User: What is the target, and where does the nanobody sit on it?

Target sequence: MQNVKVNQLREKENALRPLVGVGVIFIRNGSIFLAKRAGSHGDSTWGSAGGHLEFGESLEDCARREAKEELGVDVGEMTFLCLSNVVDYGVHYVDIEFLGDIGDQTPSVIEENTVTEIGWFPLDDLPETLFTPVRSAVASLRTGSIYYNAMV

Starting nanobody: QLQLVESGGGLVQAGGSLRLSCTASGFALSMGWFRQGPGKEREFVASITVVGGRTYYADSVKGRFTISRDNAKNTLYLQMNSLKSEDTAVYYCAAIDGLRLTDLDEVEYWGKGTRVTVSS

Modelled complex:
């Protein structure tokens, strides 16, 4: 009884609080890497490799873990790009996006239930429907701004 | 392949100024300038990365040259002030898909160069 109630209160507190998302952007030969999302918020939008920050991991470790799980790549050097406060898709995230180096590695779809397509897109010829944190990241690449408040 | 096209070179008197431009066919994380003077090896001049506008300069040009970029236009600039005869060179636009460009062997993409001549 008491353990069930404590667990229910913890779940309610988590439901009332924003989550933290982390993504990582790759650039190669004038193009940005994008992955078409599936099975979560922002379904069918083009996003970056990324996911939820887990308890106890650094932001960089989260980005590396998600890139490996989703795309099978090992991210080397990374640097902070931007932060977005995102209220969209019926969810609230604080999202951190990094620029990351994967050298000449070739991303592939590993987790087919979360990513359905991948591709490299010129920044002047992007898909129409970008995942909102990635829309902020693209604006950051263009303007140098590091903070976005993306509330729909 | 990423293409780089320089412009703005020419003849200028010592103490004068010149602005170089380089237009890229697509986005690059780091862009910069190298130069090759008569009888010399190609050397680093300046570079800028996309994040935070972080810049790097060779000691010989610090305080006289300013690098900048317009990411929306994929265009790199080099403002060269207080020019000296030692600045006479072919200036090459360079780029990499990496976060820092300071060494010749790091360069992934080269332009064809633009000539700058500084007369005494």
């Amino acid at each position: 009884m008491q353990n069930v109630k404590v667990n229910q209160l913890r779940e309610k507190e988590n439901a009332l609080r924003p989550l933290v998302g982390v993504g990582v952007i790759f650039i190669r030969n004038g193009s940005i890497f994008l992955a078409k999302r599936a099975g979560s918020h922002g379904d069918s939008t083009w996003g970056s490799a990324g996911g939820h920050l887990e308890f106890g991991e650094s932001l960089e470790d989260c980005a590396r873990r998600e890139a490996k799980e989703e795309l099978g790549v090992d991210v080397g050097e990374m640097t902070f790009l931007c932060l977005s406060n995102v209220v969209d898709y019926g969810v609230h995230y604080v999202d951190i996006e990094f620029l990351g180096d994967i050298g000449d590695q070739t991303p592939s779809v590993i987790e087919e239930n979360t990513v359905t397509e991948i591709g490299w897109f010129p920044l002047d010829d992007l898909p129409e429907t970008l995942f909102t944190p990635v829309r902020s990241a693209v604006a950051s690449l263009r303007t140098g701004s590091i903070y976005y408040n993306a509330m729909v | 392949q990423l293409q780089l096209v320089e412009s703005g070179g020419g003849l200028v008197q010592a103490g004068g100024s010149l602005r170089l431009s380089c237009t890229a066919s697509g986005f690059a994380l780091s862009m910069g300038w190298f130069r090759q003077g008569p009888g010399k090896e190609r050397e680093f001049v300046a570079s800028i990365t996309v994040v935070g506008g972080r810049t790097y300069y060779a000691d010989s040009v610090k305080g006289r040259f300013t690098i900048s970029r317009d990411n929306a236009k994929n265009t790199l600039y080099l403002q060269m002030n207080s020019l000296k005869s030692e600045d006479t060179a072919v200036y090459y636009c360079a780029a990499i898909d990496g976060l820092r460009l300071t060494d010749l062997d790091e360069v992934e993409y080269w332009g064809k160069g633009t000539r700058v001549t500084v007369s005494s």

Advisor: The target is a Chloroflexota protein annotated as DNA mismatch repair protein MutT. The site spans several strands, nearby loops and part of a helix. Every structure and outcome here reflects how a prediction model sees the interface, and none comes from an experiment. Residues are numbered sequentially along each chain, not by an antibody scheme.

User: What does mutating binder Leu99 to Asp do?

Advisor: Predicted affinity falls sharply. The leucine, in the third binding loop (CDR3), rests against the target's strand residues Glu77, Met78, Thr79 and Leu99. With Asp, the nanobody cannot be placed reliably. A short, charged side chain probably loses nonpolar packing and may repel target Glu77.

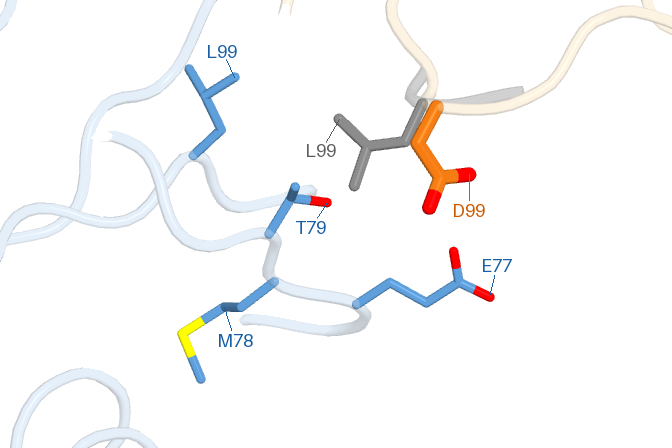
Binder Leu99 (gray) to Asp (orange), with target Glu77, Met78, Thr79 and Leu99 in blue. In every panel, a dashed line is a polar contact in that particular model; the discussion ignores those that don't recur across predictions.

User: What about binder Tyr109 to Lys?

Advisor: This is predicted to be deleterious. Tyr109, at the end of CDR3, lies against the target's loop residue Asn29, and the mutant has no dependable pose. Flexible lysine may be a poor substitute for a flat ring.

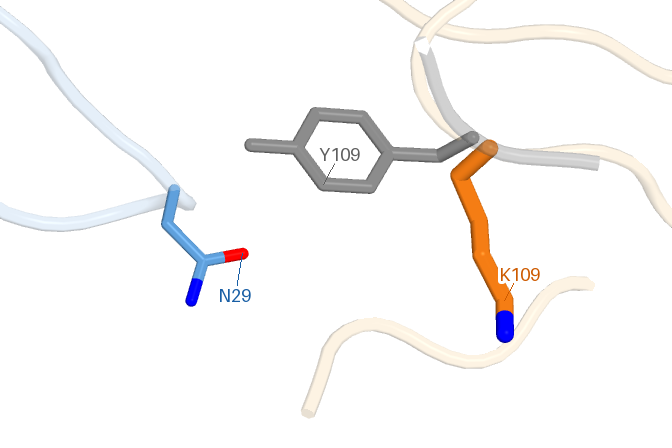
Binder Tyr109 to Lys, beside target Asn29.

User: And binder Tyr109 to Thr?

Advisor: Predicted affinity falls again, and the placement is uncertain. Threonine keeps a hydroxyl but is much shorter, so both replacements suggest that the ring's shape and reach matter beside target Asn29.

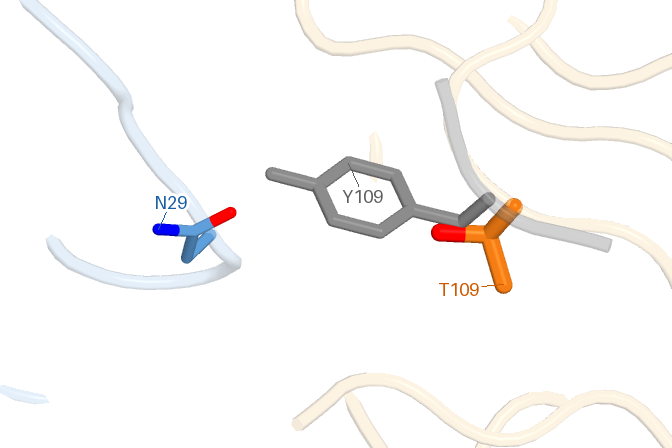
Binder Tyr109 to Thr, beside target Asn29.

User: Suppose the binder takes Gly26 to Asp, Leu29 to Asp, Asp97 to Asn and Tyr109 to His together?

Advisor: The combination is predicted to be strongly deleterious. In the first binding loop (CDR1), Gly26 grazes target Gly30, while Leu29 meets target Ile27 and Leu99. Binder Asp97 touches target Ile27 and Arg28 and hydrogen bonds to the backbone of Asn29, the residue beside binder Tyr109. No credible new arrangement emerges. Putting a charge at the hydrophobic contact of binder position 29 is a plausible cause, but it is not isolated.

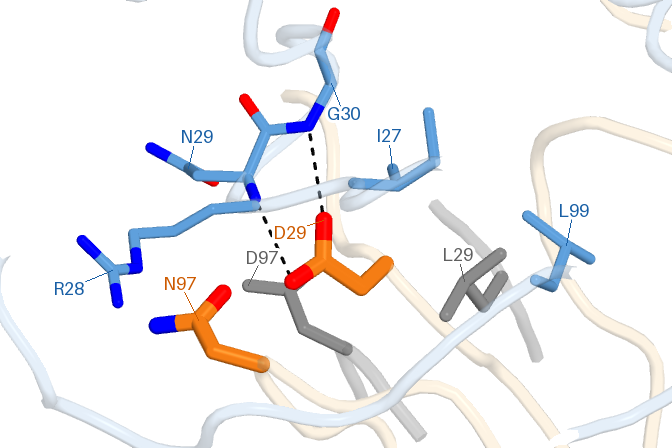
Binder Asp97 to Asn and Leu29 to Asp, with target Ile27, Arg28, Asn29, Gly30 and Leu99.

User: How does a design with Leu29 to Ile, Arg54 to Asn, Leu99 to Lys and Tyr109 to Trp fare?

Advisor: Its predicted affinity falls. Binder Arg54 only brushes target Thr79, whereas the other mutations alter side chains seated against the strands and target Asn29. The new contacts are too uncertain to assign blame.

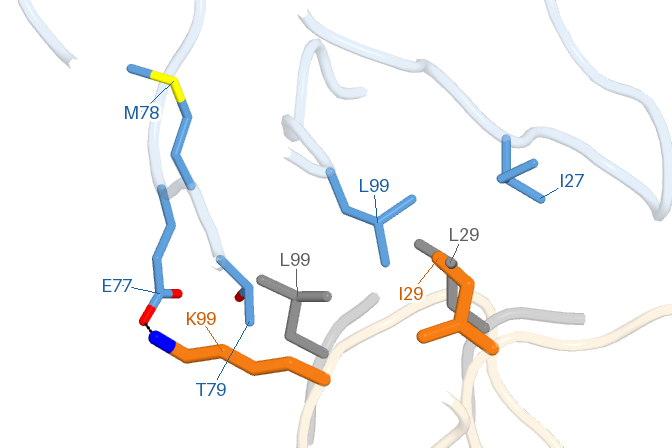
Binder Leu99 to Lys and Leu29 to Ile, with target Ile27, Glu77, Met78, Thr79 and Leu99.

User: What about binder Leu99 to Lys alone?

Advisor: Predicted affinity falls steeply, with no reliable pose. Lysine might seem to complement target Glu77, but both charges fare badly here, suggesting a need for nonpolar packing. The preceding design contains this mutation yet suffers less, which the contacts do not explain.

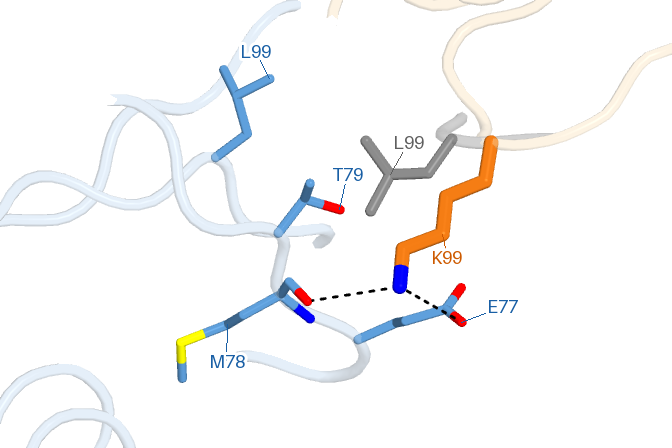
Binder Leu99 to Lys, with target Glu77, Met78, Thr79 and Leu99.

User: What happens with binder Ala28 to Thr, Ser30 to Asn, Val50 to Arg and Asp103 to Ser?

Advisor: The set is predicted to be neutral, so the starting nanobody remains the working design. In the second binding loop (CDR2), Arg50 keeps valine's contact with the target's helix residue Leu141 and adds a hydrogen bond to its backbone. The other mutated positions make no lasting contact.

Binder Val51 gains target Leu81, and binder Asp97 bonds to the backbone of target Gly30 but leaves Arg28. Binder Asn71 loses its bond to target Leu141 and its contact with Arg142. Gains and losses may cancel.

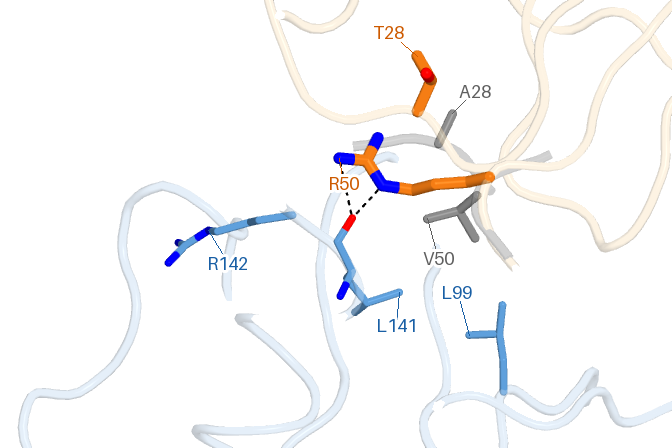
Binder Val50 to Arg and Ala28 to Thr, with target Leu99, Leu141 and Arg142.

User: And binder Phe27 to Asn, Arg54 to Tyr, Leu99 to Met and Tyr109 to Trp?

Advisor: There is a large fall in predicted affinity. Binder Phe27 nestles among target Ile27, Leu123 and Leu141, and its backbone bonds to that of target Gly30. Small, polar asparagine probably suits that hydrophobic patch poorly. However, the contacting side chains at binder positions 99 and 109 change too, and the resulting pose is unresolved.

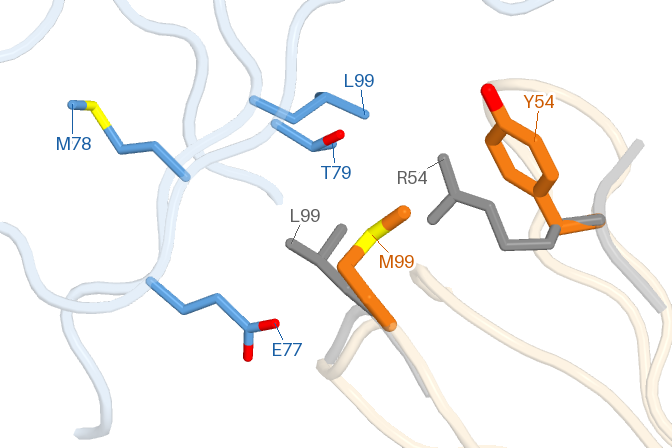
Binder Leu99 to Met and Arg54 to Tyr, overlaid on the earlier pose, with target Glu77, Met78, Thr79 and Leu99.

User: What does binder Leu99 to Phe do?

Advisor: Predicted affinity rises, and this becomes the working design. Phenylalanine retains the contacts with target Glu77, Met78, Thr79 and Leu99 and extends to Gly100. A broader nonpolar side chain seems to cover these strands better, consistent with the poor showing of Asp and Lys.

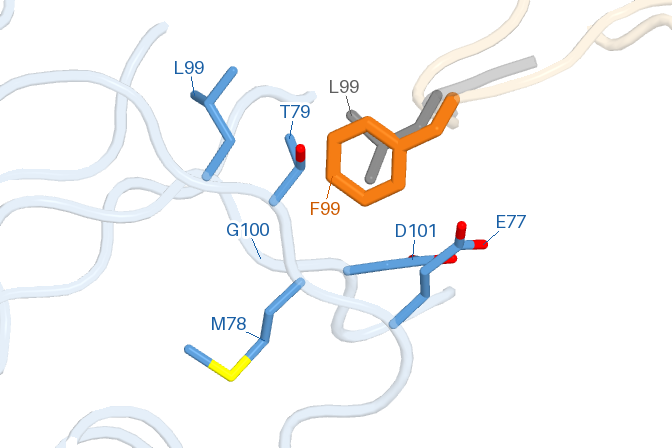
Binder Leu99 to Phe, with target Glu77, Met78, Thr79, Leu99, Gly100 and Asp101.

User: From there, what about binder Val50 to Arg, Gly52 to Arg, Arg54 to Lys and Glu106 to Asp?

Advisor: Together they are predicted to be beneficial, and all carry forward. Binder Val50 only skims target Leu99 and Leu141 in the preceding working design, while Arg50 hydrogen bonds to the Leu141 backbone. Where Gly52 has no stable contact, Arg52 lies against target Phe80 and bonds to its backbone. Arginine's length and hydrogen bond donors suit reaching exposed carbonyls.

Binder positions 54 and 106 make no steady contact. Elsewhere, binder Asp97 bonds to the target's Gly30 backbone and Phe99 reaches target Asp101, while binder Leu2, Phe27 and Asn71 lose hydrogen bonds. This design alone cannot credit any single mutation.

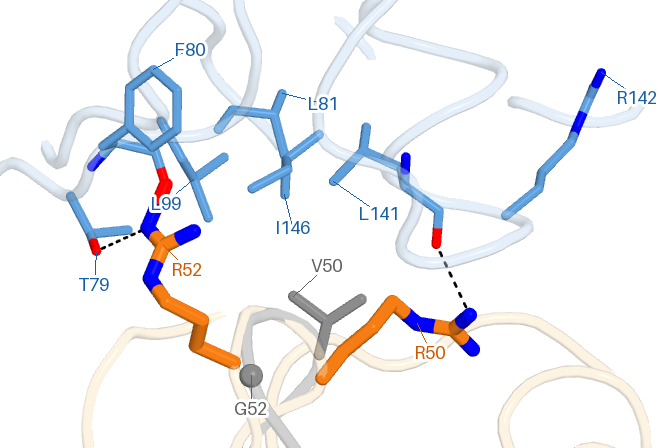
Binder Gly52 to Arg and Val50 to Arg, with target residues including Phe80, Leu99 and Leu141.

User: How about binder Ala28 to Pro, Ser30 to Asn, Arg52 to Asn and Phe99 to Leu?

Advisor: Predicted affinity falls far below the working design's, and the pose becomes doubtful. The mutations remove the arginine that reaches target Phe80 and shrink the side chain covering the strands. Binder positions 28 and 30 have no steady contacts to lose, though proline could distort CDR1.

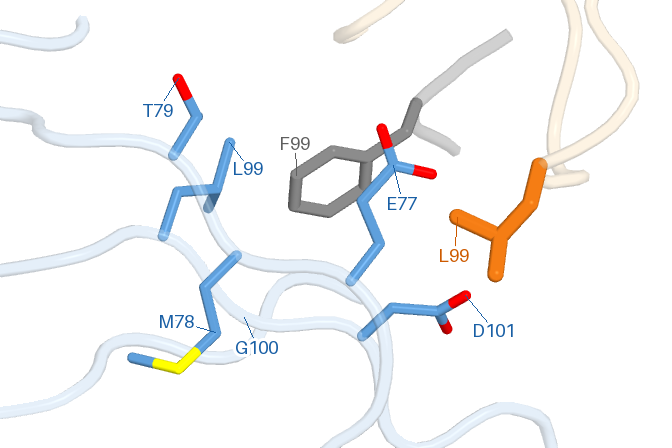
Binder Phe99 to Leu, overlaid on the earlier pose, with target Glu77, Met78, Thr79, Leu99, Gly100 and Asp101.

User: And binder Ala28 to Val, Ser30 to Asn, Asp103 to Ser and Asp105 to Ser?

Advisor: Predicted affinity rises, making this the working design. None of these positions holds a target contact before or after. Binder Tyr109 gains a hydrogen bond to target Asn29, while Phe99 loses touch with target Thr79. Altered loop shape or reduced negative charge could help, but the contacts do not settle the cause.

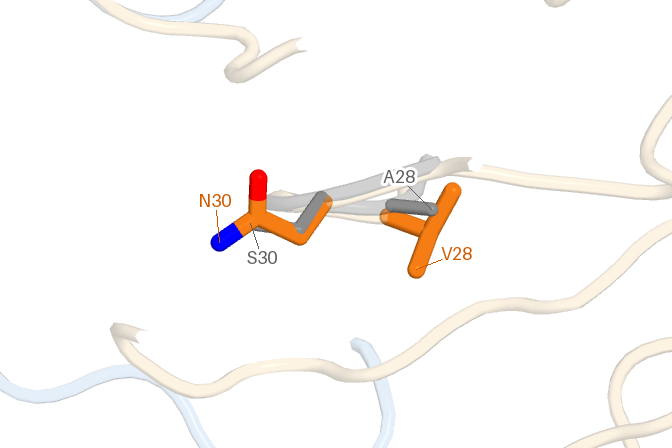
Binder Ala28 to Val and Ser30 to Asn, with no target residue near enough to draw.

User: What follows from binder Phe27 to Leu, Leu29 to Phe, Phe99 to Tyr and Tyr109 to Phe?

Advisor: They are predicted to be highly deleterious, leaving no trustworthy pose. The CDR1 mutations reshape side chains facing target Leu123, Leu141, Ile27 and Leu99. Binder position 99 gains a hydroxyl by the strands, while position 109 loses one that may supply the bond to target Asn29. Even conservative swaps can apparently spoil the fit when combined.

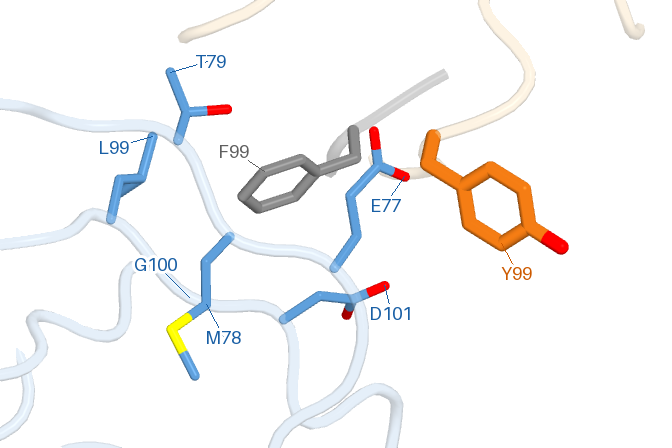
Binder Phe99 to Tyr, overlaid on the earlier pose, with target Glu77, Met78, Thr79, Leu99, Gly100 and Asp101.

User: What about binder Ile96 to Thr?

Advisor: The mutation is predicted to be beneficial and joins the working design. Neither side chain at this CDR3 position steadily touches the target, and neighbouring Asp97 loses contact with target Arg28. The contacts do not explain the gain.

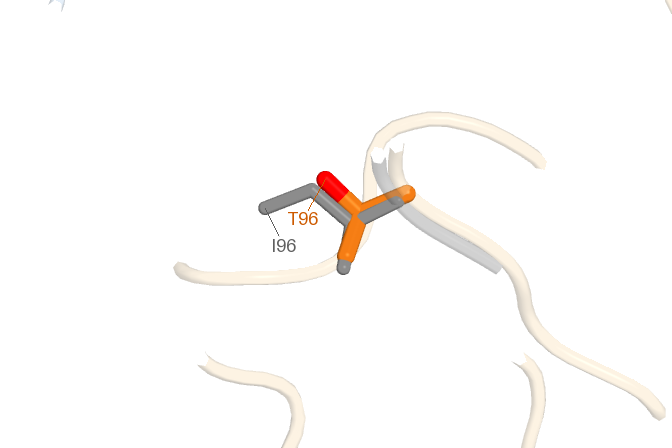
Binder Ile96 to Thr, with no target residue near enough to draw.

User: And binder Leu29 to His?

Advisor: Predicted affinity falls sharply. Leucine touches both Ile27 and Leu99 of the target, but histidine keeps only Leu99, which binder Val51 now also touches. A polar, flat ring probably fits these aliphatic side chains poorly, in keeping with the earlier design carrying Asp here.

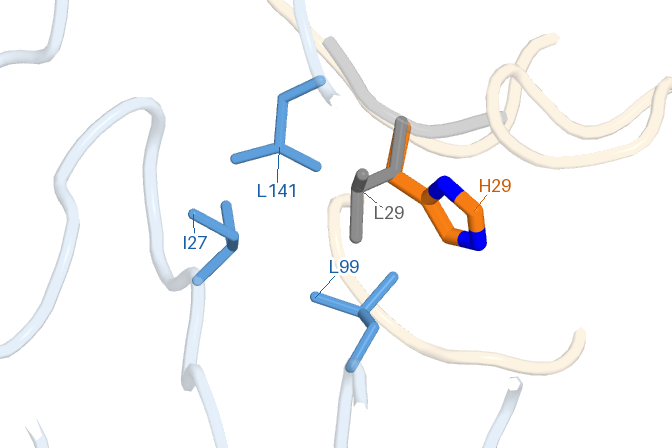
Binder Leu29 to His, with target Ile27, Leu99 and Leu141.

User: How do binder Phe27 to Leu, Val51 to Met, Arg52 to Ile and Phe99 to Tyr fare?

Advisor: This design is predicted to be strongly deleterious, and its placement is unclear. Binder Val51 sits against target Thr79 and Leu81, where methionine may be too long. Isoleucine's side chain cannot hydrogen bond to target Phe80, and both contacting phenylalanines change as well, so the causes cannot be separated.

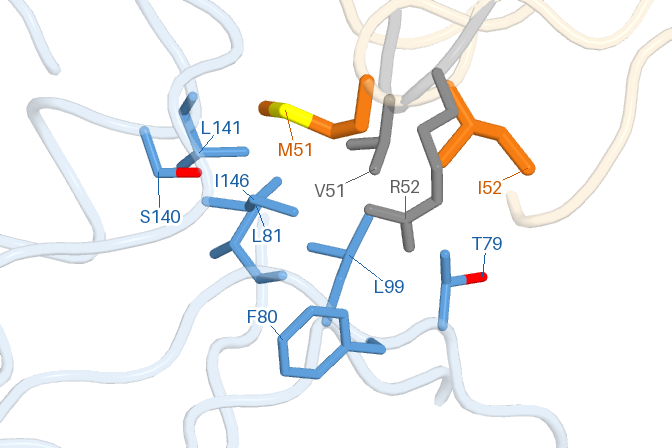
Binder Val51 to Met and Arg52 to Ile, overlaid on the earlier pose, with target residues including Thr79, Phe80 and Leu81.

User: What does binder Arg52 to Gly do alone?

Advisor: Predicted affinity falls, so arginine stays. Glycine loses both the packing and the backbone hydrogen bond with target Phe80, and a new contact between binder Val51 and target Leu99 does not compensate. This reversal indicates that Arg52 contributes on its own account.

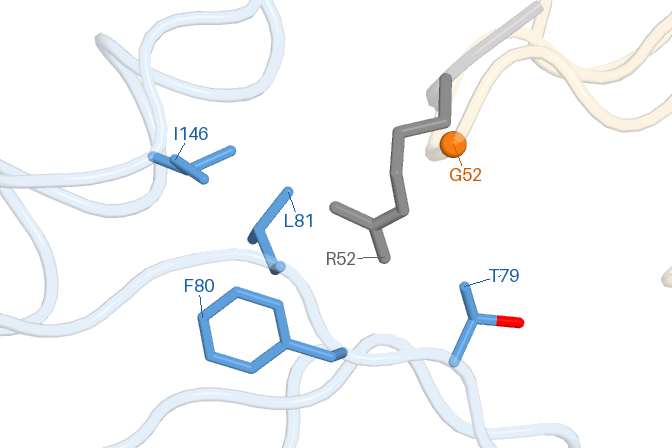
Binder Arg52 to Gly, with target Thr79, Phe80, Leu81 and Ile146.

User: Which design comes out best overall?

Advisor: It is the working design that gains Ile96 to Thr. It also carries Ala28 to Val, Ser30 to Asn, Val50 to Arg, Gly52 to Arg, Arg54 to Lys, Leu99 to Phe, Asp103 to Ser, Asp105 to Ser and Glu106 to Asp. Its predicted affinity is far above the starting nanobody's, and its interface is modelled with confidence.

Final sequence: QLQLVESGGGLVQAGGSLRLSCTASGFVLNMGWFRQGPGKEREFVASITRVRGKTYYADSVKGRFTISRDNAKNTLYLQMNSLKSEDTAVYYCAATDGFRLTSLSDVEYWGKGTRVTVSS

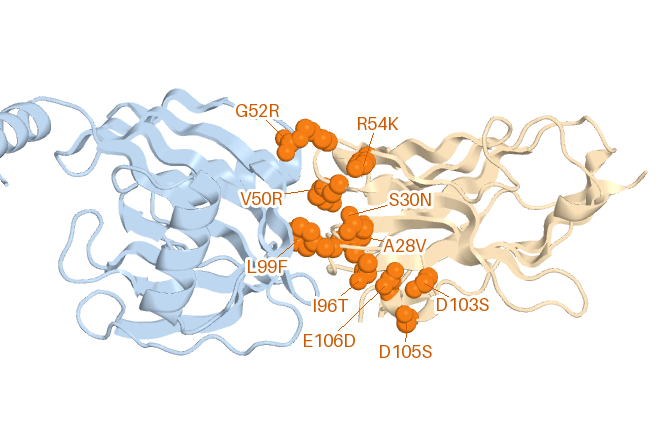
The final complex, with the target pale blue, the binder pale orange and side chains that differ from the start as orange spheres.

User: What does this target want from a binder?

Advisor: The predictions favor nonpolar side chains over the target's strands: Phe at binder position 99, against target Glu77, Met78 and Leu99 through Asp101, and Leu at binder position 29, against target Ile27 and Leu99. They also favor a long hydrogen bond donor, binder Arg52, at target Phe80, and a hydroxyl-bearing ring, binder Tyr109, at target Asn29. Single mutations support each of these choices.

Other preferences rest on contacts and combined mutations. Binder Phe27 covers target Leu123 and Leu141, and compact Val51 meets target Thr79 and Leu81. Binder Arg50 bonds to the target backbone at Leu141, as binder Asp97 does at Asn29 and Gly30.

In the binder, the predictions argue against charge at position 99, polar residues at 29, Lys or Thr at 109, removing the side chain at 52, and reshaping several hydrophobic contacts at once.